Scientist: The target is an rRNA small subunit methyltransferase F RNA-binding PUA-like domain-containing protein from a Candidatus Woesearchaeota archaeon, and the design is a 94-residue minibinder.

Target sequence: MKILNSRDKKHIMQLLKEQFGFSADLDYVFLMNTNNRIYLANRSIEKIDMQKMRIDTLGLYFGELYNNALRLSIEGAQLIAKHAEKNIVPLNKEQMLEWVTGNDISCTEQHDGFVIVTWEKDVLGCGKTKNGTLFNYVSKSRKLAVVNI

Starting binder: DNFREVFELGAGDDDDDDDDDGDLIVRIKENKDTGKVRIHLRFPNGKEIEVFWEHMSRITALLFVQRQIRENDGNEKAIKELQKEILKLIKERQ

The predicted pose of the binder on its target:
Amino acid sequence: MKILNSRDKKHIMQLLKEQFGFSADLDYVFLMNTNNRIYLANRSIEKIDMQKMRIDTLGLYFGELYNNALRLSIEGAQLIAKHAEKNIVPLNKEQMLEWVTGNDISCTEQHDGFVIVTWEKDVLGCGKTKNGTLFNYVSKSRKLAVVNI
Amino acid sequence: DNFREVFELGAGDDDDDDDDDGDLIVRIKENKDTGKVRIHLRFPNGKEIEVFWEHMSRITALLFVQRQIRENDGNEKAIKELQKEILKLIKERQ
Repeated sequence: MKILNSRDKKHIMQLLKEQFGFSADLDYVFLMNTNNRIYLANRSIEKIDMQKMRIDTLGLYFGELYNNALRLSIEGAQLIAKHAEKNIVPLNKEQMLEWVTGNDISCTEQHDGFVIVTWEKDVLGCGKTKNGTLFNYVSKSRKLAVVNI
Repeated sequence: DNFREVFELGAGDDDDDDDDDGDLIVRIKENKDTGKVRIHLRFPNGKEIEVFWEHMSRITALLFVQRQIRENDGNEKAIKELQKEILKLIKERQ
């Protein structure tokens, strides 16, 4: 885990602007681990010897750099959604039910890329659209039983 | 610190004598006075995840936990319990 310098932080902020139209400030220390996962911490974290601690629990997991794009965590998406201006996909109730069960959603009107997924006033996380499908982003492709409401 | 538990998995089953075997533990606590949320996960391999959040809806918190379980344990029983709780909360919002 290392603290990102100002150039690296600027790169992350540029990705947020390009991907989500986010141009507000994130007044945090940016941290990155060896798996390209980004964490946000308060300035007090700069006084801690991170080599002696479990780093994956020190701050807010924000997202992951993947092929020169930023895939947000659920909490990262929630942090930036209030000031995001594009690539926001609101779900209806049927799509929300599919999302909860881990299913992908047909999304023929969204161009490809990472999106912030919402339902009413809730931020559900970050998904990826490709060829008219909104993928429910999971490292595992397990589908759970359909739930009757 | 006035955190109260609003969701729990893994602790309170008949498995109290399994100190040698790690269990999946999930705890979500909310502070009614501040709106802060604390999420604590302990996986069978001993990995722990602890998140403090200023304001996170319970649905979002449960989705976060579901994702962590899929990435670190794949415990289908726990995932089903999380989905059941999420669906309950969706119905209550109607």

What is the site like?

Colleague: It spans helices, strands and loops, mixing nonpolar target residues such as Leu60, Met96, Val100 and Trp119 with polar ones such as Gln78 and Asp122. The structures and the effect of every binder swap are computed predictions, not measurements.

Scientist: Binder Glu48 grazes target Arg54 and Asp56, and binder Leu63 rests against target Leu124. Would Glu48→Ala/Leu63→Glu make a stronger or weaker binder?

Colleague: Weaker, by prediction, with no reliable bound arrangement. A charge beside nonpolar target Leu124 could be costly, though the swaps' effects cannot be separated.

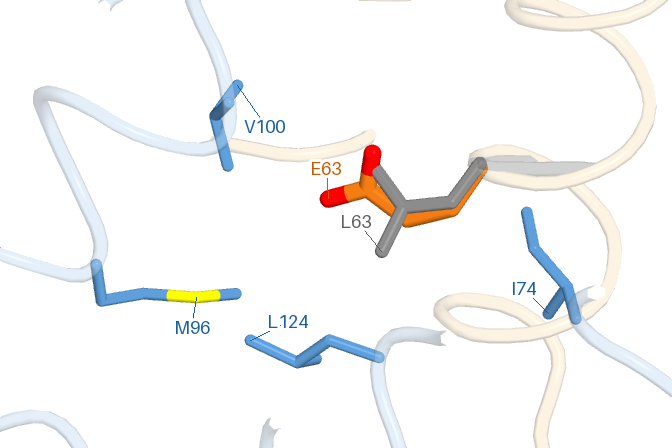
Leu63→Glu laid onto the earlier pose, with the old side chain gray, the new one orange, and target Ile74, Met96, Val100 and Leu124 blue. Each close-up shows one of several predicted models, with close polar atoms joined by dashes; only those that persist from model to model count as bonds in the text.

Scientist: Ile90, in the binder's second helix, sits against target Met96 and Trp119. What is the expected outcome of Ile90→Gln?

Colleague: Probably diminished binding, and the binder's placement becomes uncertain. A polar amide likely suits this greasy patch poorly.

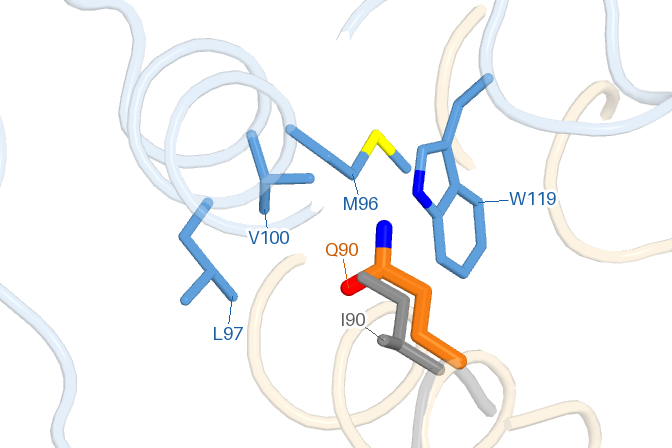
Ile90→Gln laid onto the earlier pose, with target Met96, Leu97, Val100 and Trp119.

Scientist: Returning to the positions by target Arg54, Asp56 and Leu124, is Glu48→Ser/Leu63→Phe a downgrade?

Colleague: Yes, a predicted downgrade, without a dependable pose. Phenylalanine is nonpolar but may be too bulky here. Both Leu63 variants also remove binder Glu48, however, so that loss could matter too.

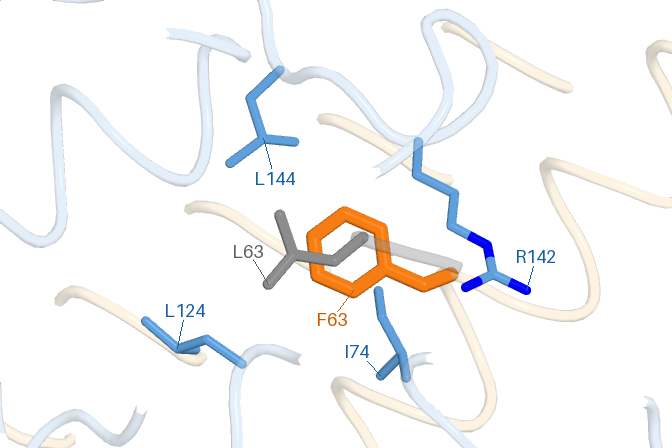
Leu63→Phe with target Ile74, Leu124, Arg142 and Leu144.

Scientist: Ile49, on the binder's fourth strand, has no lasting target contact. Where does Ile49→Leu stand?

Colleague: Level in predicted binding. Leucine makes no lasting contact either, which may be why. The starting design remains the current lead.

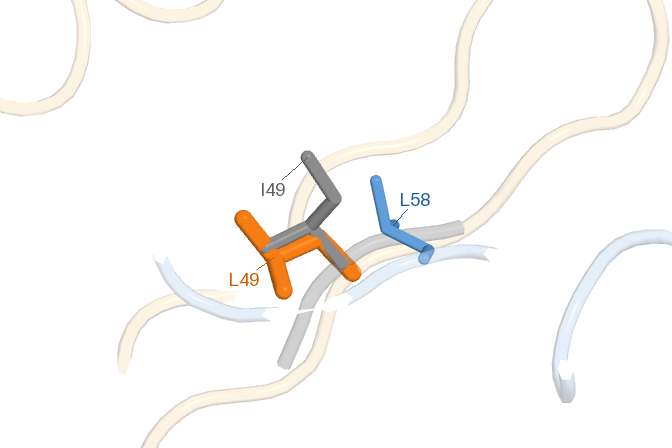
Ile49→Leu with target Leu58, the old binder laid onto the new pose.

Scientist: Binder Glu71 forms a salt bridge with target Arg37, while binder Ile90 meets target Met96 and Trp119. Summarise the consequence of Glu71→Leu/Ile90→Leu.

Colleague: Reduced binding is predicted, with no trustworthy placement. Losing the charge could contribute, as could leucine branching at a different carbon from isoleucine.

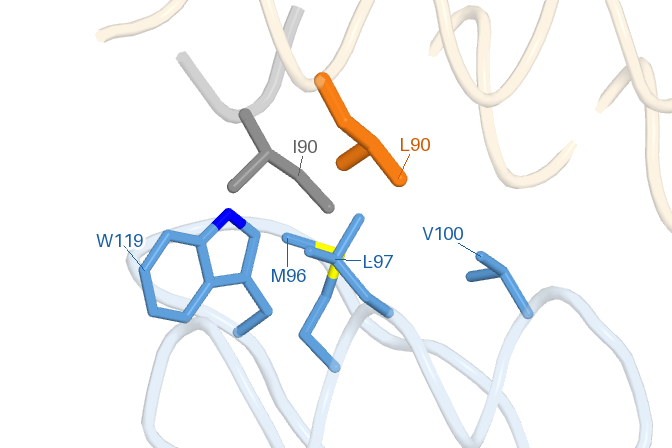
Ile90→Leu with target Met96, Leu97, Val100 and Trp119.

Scientist: His55, in a binder loop, makes a backbone hydrogen bond to target Gln78. How does His55→Tyr affect the favourability of binding?

Colleague: It is computed to be about the same. The pose shifts, tyrosine only brushes Gln78, and binder Arg67 gains a salt bridge to target Glu75. Gain and loss may cancel, and the swap is not kept.

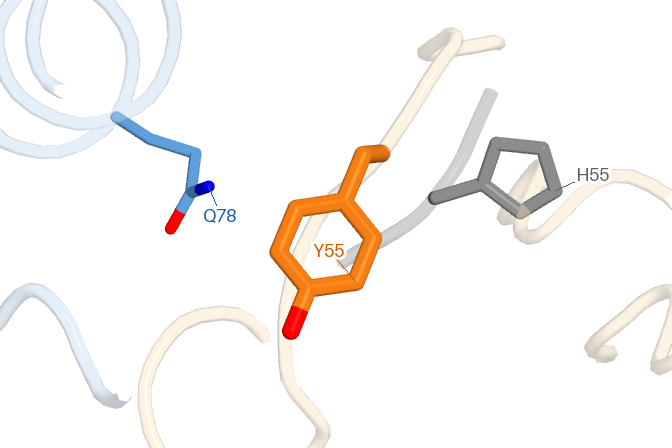
His55→Tyr with target Gln78.

Scientist: Binder Arg93 lies against target Trp119 and forms salt bridges with Glu120 and Asp122; binder Glu71 pairs with target Arg37. Is Glu71→Phe/Arg93→Ile stronger or weaker?

Colleague: Weaker, as modelled, and no clear pose emerges. Neither replacement can form a salt bridge, which plausibly explains the decline.

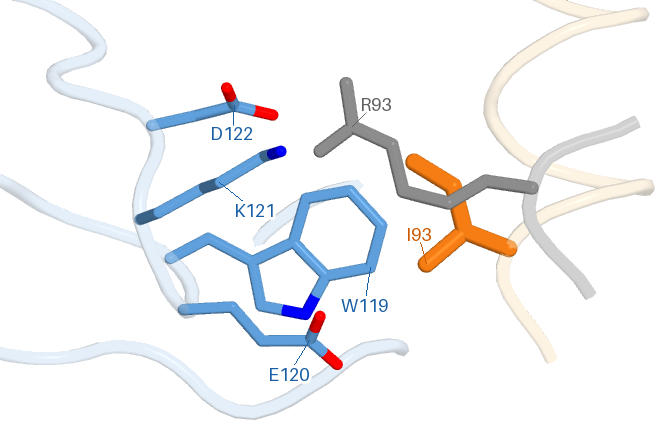
Arg93→Ile with target Trp119, Glu120, Lys121 and Asp122.

Scientist: What should we expect from Glu71→Met/Arg93→Gln, at those same salt-bridging positions?

Colleague: Diminished binding is expected, again with uncertain placement. Glutamine can hydrogen-bond but lacks arginine's positive charge, so polarity alone may not satisfy the target's acidic pair. The accompanying swap clouds that inference.

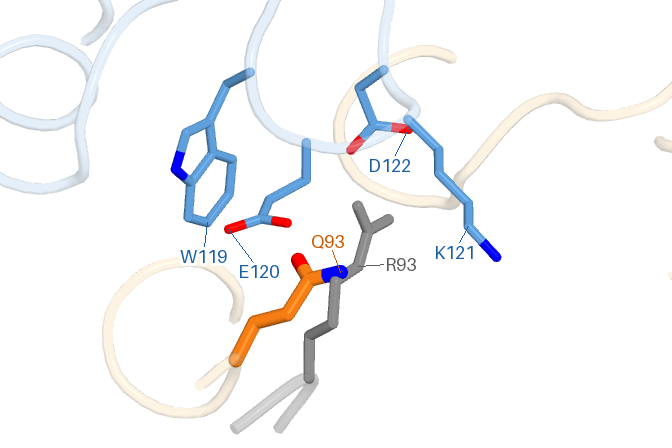
Arg93→Gln with target Trp119, Glu120, Lys121 and Asp122.

Scientist: Binder Lys47 only skims target Arg54 and Asp56. Is Lys47→Leu a downgrade?

Colleague: Yes, a predicted downgrade, with no convincing pose. Such faint contacts do not readily explain it.

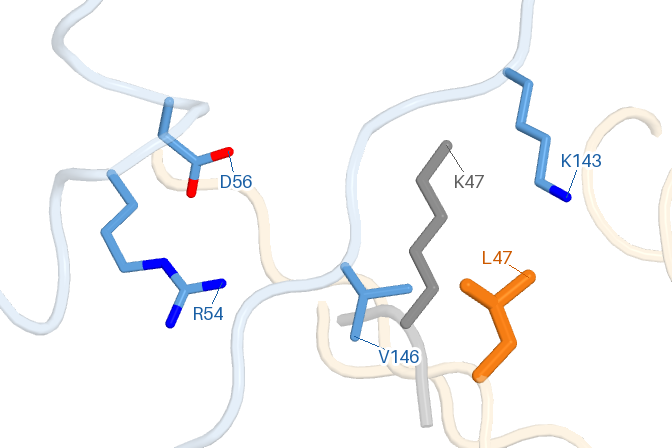
Lys47→Leu with target Arg54, Asp56, Lys143 and Val146.

Scientist: Glu71→Asp shortens the side chain that pairs with target Arg37. Where does that variant stand?

Colleague: Level with the current lead in the predictions, so it is not adopted. Aspartate holds no steady target contact, suggesting the bridge is dispensable. That casts suspicion on binder positions 90 and 93 in the earlier paired swaps, although those also removed the charge at 71.

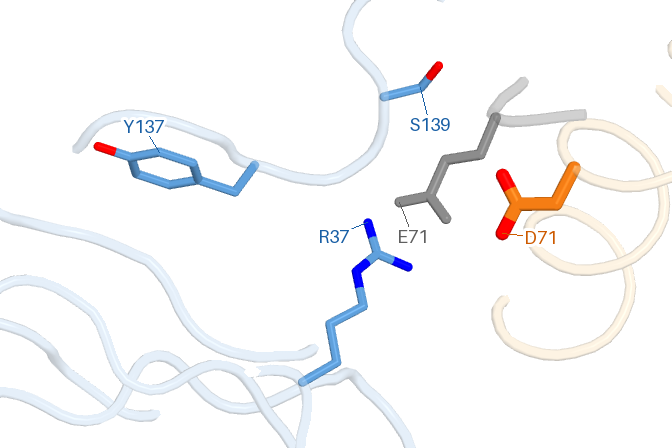
Glu71→Asp with target Arg37, Tyr137 and Ser139.

Scientist: Arg70, in the binder's first helix, leans on target Val138. What is the consequence of Arg70→Asp?

Colleague: Enhanced predicted binding, making this the current lead. Aspartate hydrogen-bonds to target Ser139, and binder Ile59 now meets target Met96. A short, negative hydrogen-bond acceptor may suit this loop better, particularly with target Arg142 nearby.

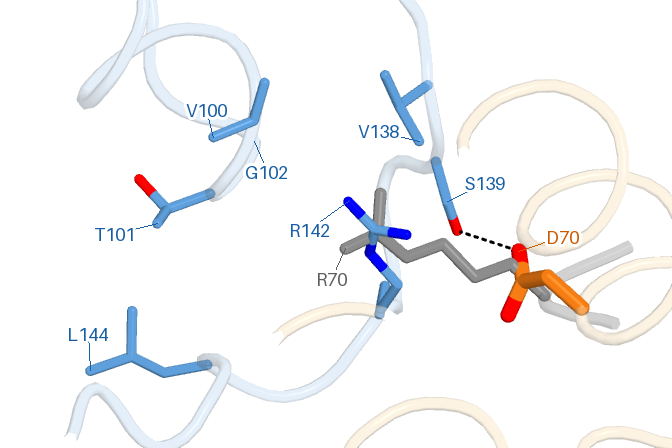
Arg70→Asp with target Val100, Val138, Ser139 and Arg142.

Scientist: Binder Phe52 has no persistent target contact, and binder Lys91 lightly touches target Lys93 and Ile149. How does Phe52→Glu/Lys91→Asn affect the favourability of binding?

Colleague: It goes up in the predictions, and both swaps join the current lead. Glu52 makes no persistent contact, while Asn91 just grazes target Lys93. Less repulsion between lysines is possible, but the contacts do not explain the gain or assign it to either swap.

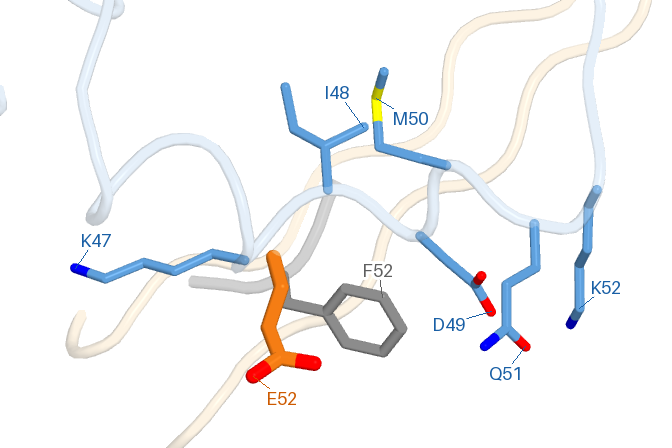
Phe52→Glu with the target stretch from Lys47 to Lys52.

Scientist: Binder Glu54 lacks a steady target partner, while binder Thr60 hydrogen-bonds to the backbone of target Val123. Is Glu54→Asp/Thr60→Ser stronger or weaker?

Colleague: Far weaker, by prediction, with no reliable pose. Serine keeps the hydroxyl, but threonine's methyl may help orient it. Aspartate is also less suited to strands than glutamate, so either seemingly mild swap could be responsible.

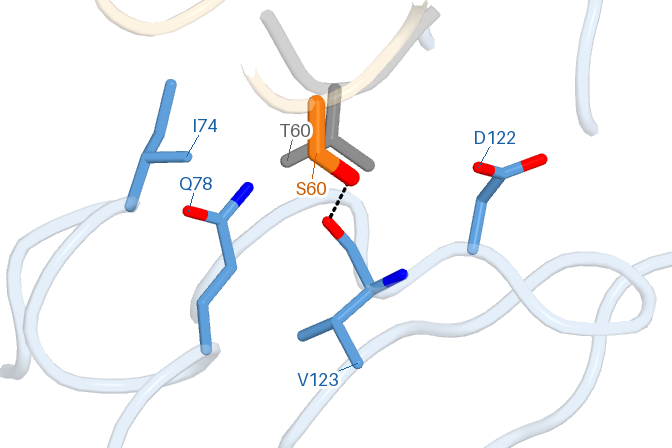
Thr60→Ser with target Ile74, Gln78, Asp122 and Val123.

Scientist: Binder Gly10 has no regular target contact, and binder Trp53 now lies against target Leu60, Glu75 and Gln78. What is expected of Gly10→Glu/Trp53→Met?

Colleague: Greatly improved binding is expected, and both swaps carry forward. Met53 nestles against target Leu60, Gln78 and Leu79, while Glu10 finds no regular partner. Binder Val51, Arg67 and Arg93 gain packing with target Leu60, Ile74 and Glu120, respectively. Binder His55 loses its bond to target Gln78, and binder Arg67 loses its contact with target Tyr61 and its bridge to Glu75. Flexible methionine may let the strand settle better than a rigid ring does, but neither swap is tested alone.

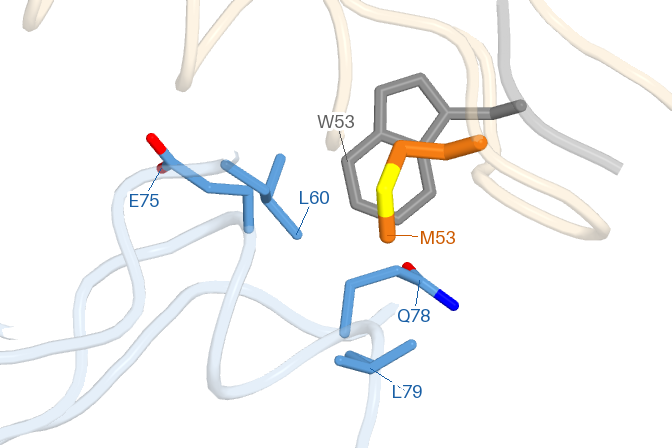
Trp53→Met with target Leu60, Glu75, Gln78 and Leu79.

Scientist: Ser57, in a binder loop, hydrogen-bonds to target Asp122. Is Ser57→Gln a downgrade?

Colleague: Yes, a large predicted downgrade. Glutamine touches target Lys121 and Asp122 without that bond. Binder His55 regains its bond to target Gln78 and binder Ile59 meets target Asp122, but binder Gln83 loses a hydrogen bond to the backbone of target Arg142. The longer side chain probably overshoots a spot that fits a short hydroxyl.

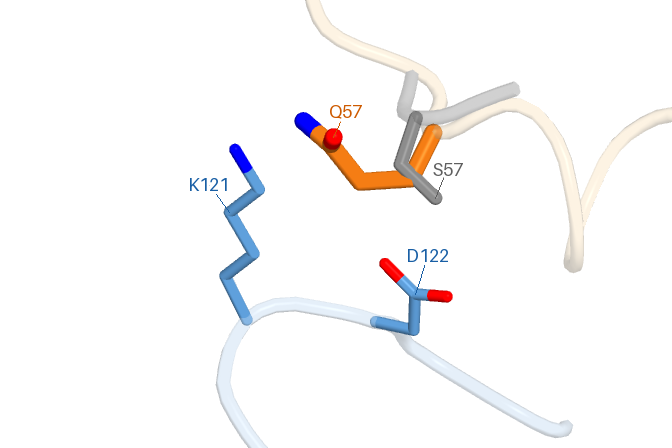
Ser57→Gln with target Lys121 and Asp122.

Scientist: Binder Ile90 now contacts target Lys93, Met96, Leu97, Val100 and Trp119. Where does Ile90→Val stand?

Colleague: Level in modelled binding, so isoleucine stays. Valine keeps those partners except target Val100, which binder Gln83 and Leu87 pick up. Binder Gln66 and Gln83 lose their contacts with target Arg142. Valine shares isoleucine's nonpolar character and branching near the backbone, which may explain the tolerance.

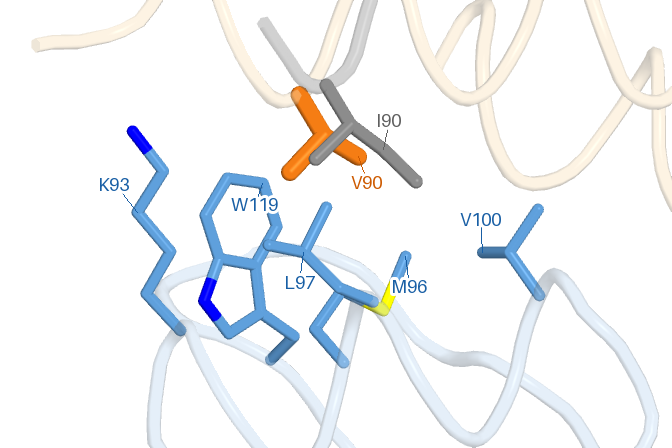
Ile90→Val with target Lys93, Met96, Leu97, Val100 and Trp119.

Scientist: Binder Val51 touches target Leu60, and binder Gln66 rests on target Arg142. Summarise the consequence of Val51→Leu/Gln66→Lys.

Colleague: Enhanced binding is predicted, and this becomes the current lead. Leu51 reaches target Glu75 as well as Leu60. Binder Lys66 and Gln83 hydrogen-bond to the backbone of target Val100, and binder His55 recovers its backbone bond to target Gln78. Target Arg142 loses its salt bridge with binder Asp70, its packing with binder Ile79 and its backbone bond with binder Gln83. Fuller packing and the new bonds may outweigh those losses, though neither swap can take sole credit.

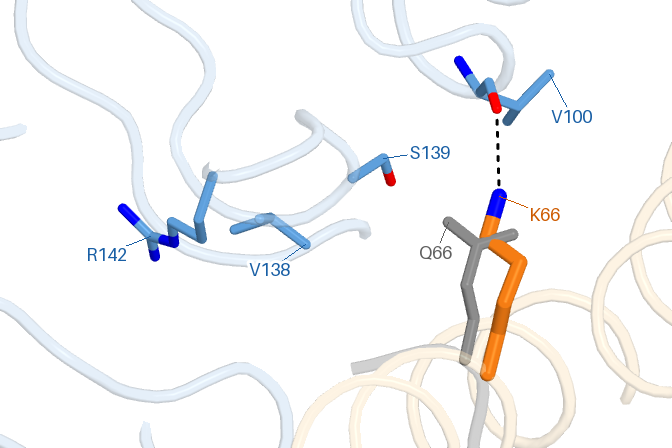
Gln66→Lys with target Val100, Val138, Ser139 and Arg142.

Scientist: Which design is best overall?

Colleague: That last variant, carrying Gly10→Glu/Val51→Leu/Phe52→Glu/Trp53→Met/Gln66→Lys/Arg70→Asp/Lys91→Asn. It is predicted to bind far better than the start, with a confidently modelled interface.

Final binder: DNFREVFELEAGDDDDDDDDDGDLIVRIKENKDTGKVRIHLRFPNGKEIELEMEHMSRITALLFVKRQIDENDGNEKAIKELQKEILKLINERQ

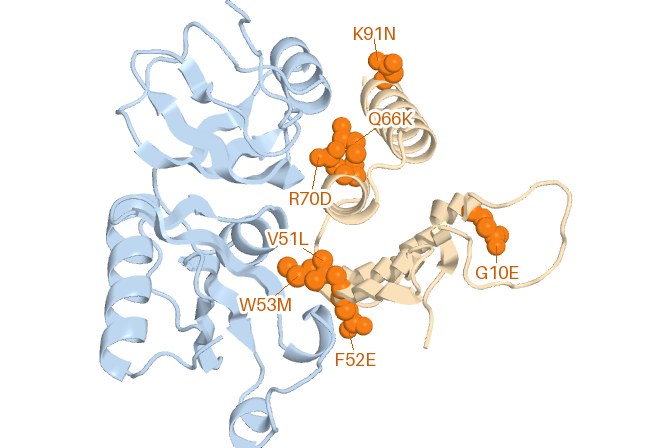
The final complex, with the target pale blue, the binder pale orange, and side chains that differ from the start as orange spheres.

Scientist: What does this target want from a binder?

Colleague: The predictions favour nonpolar packing bordered by well-placed polar groups. On the binder's strand, Leu51 and flexible Met53 cover the area around target Leu60. On its helices, Leu63 meets target Leu124, and isoleucine or valine at 90 fits against target Met96 and Trp119.

For polar contacts, they favour the binder's small Ser57 at target Asp122, its Thr60 and Lys66 at the backbones of target Val123 and Val100, and its positive Arg93 at target Glu120 and Asp122. Aspartate is preferred to arginine at binder position 70, while the salt bridge from 71 appears optional.

They disfavour glutamine at binder positions 57 and 90, and leucine at 47. Glutamate or phenylalanine at 63, serine at 60 and an uncharged residue at 93 also look risky, though those warnings, like the preferences at 51, 53 and 66, rest on paired swaps.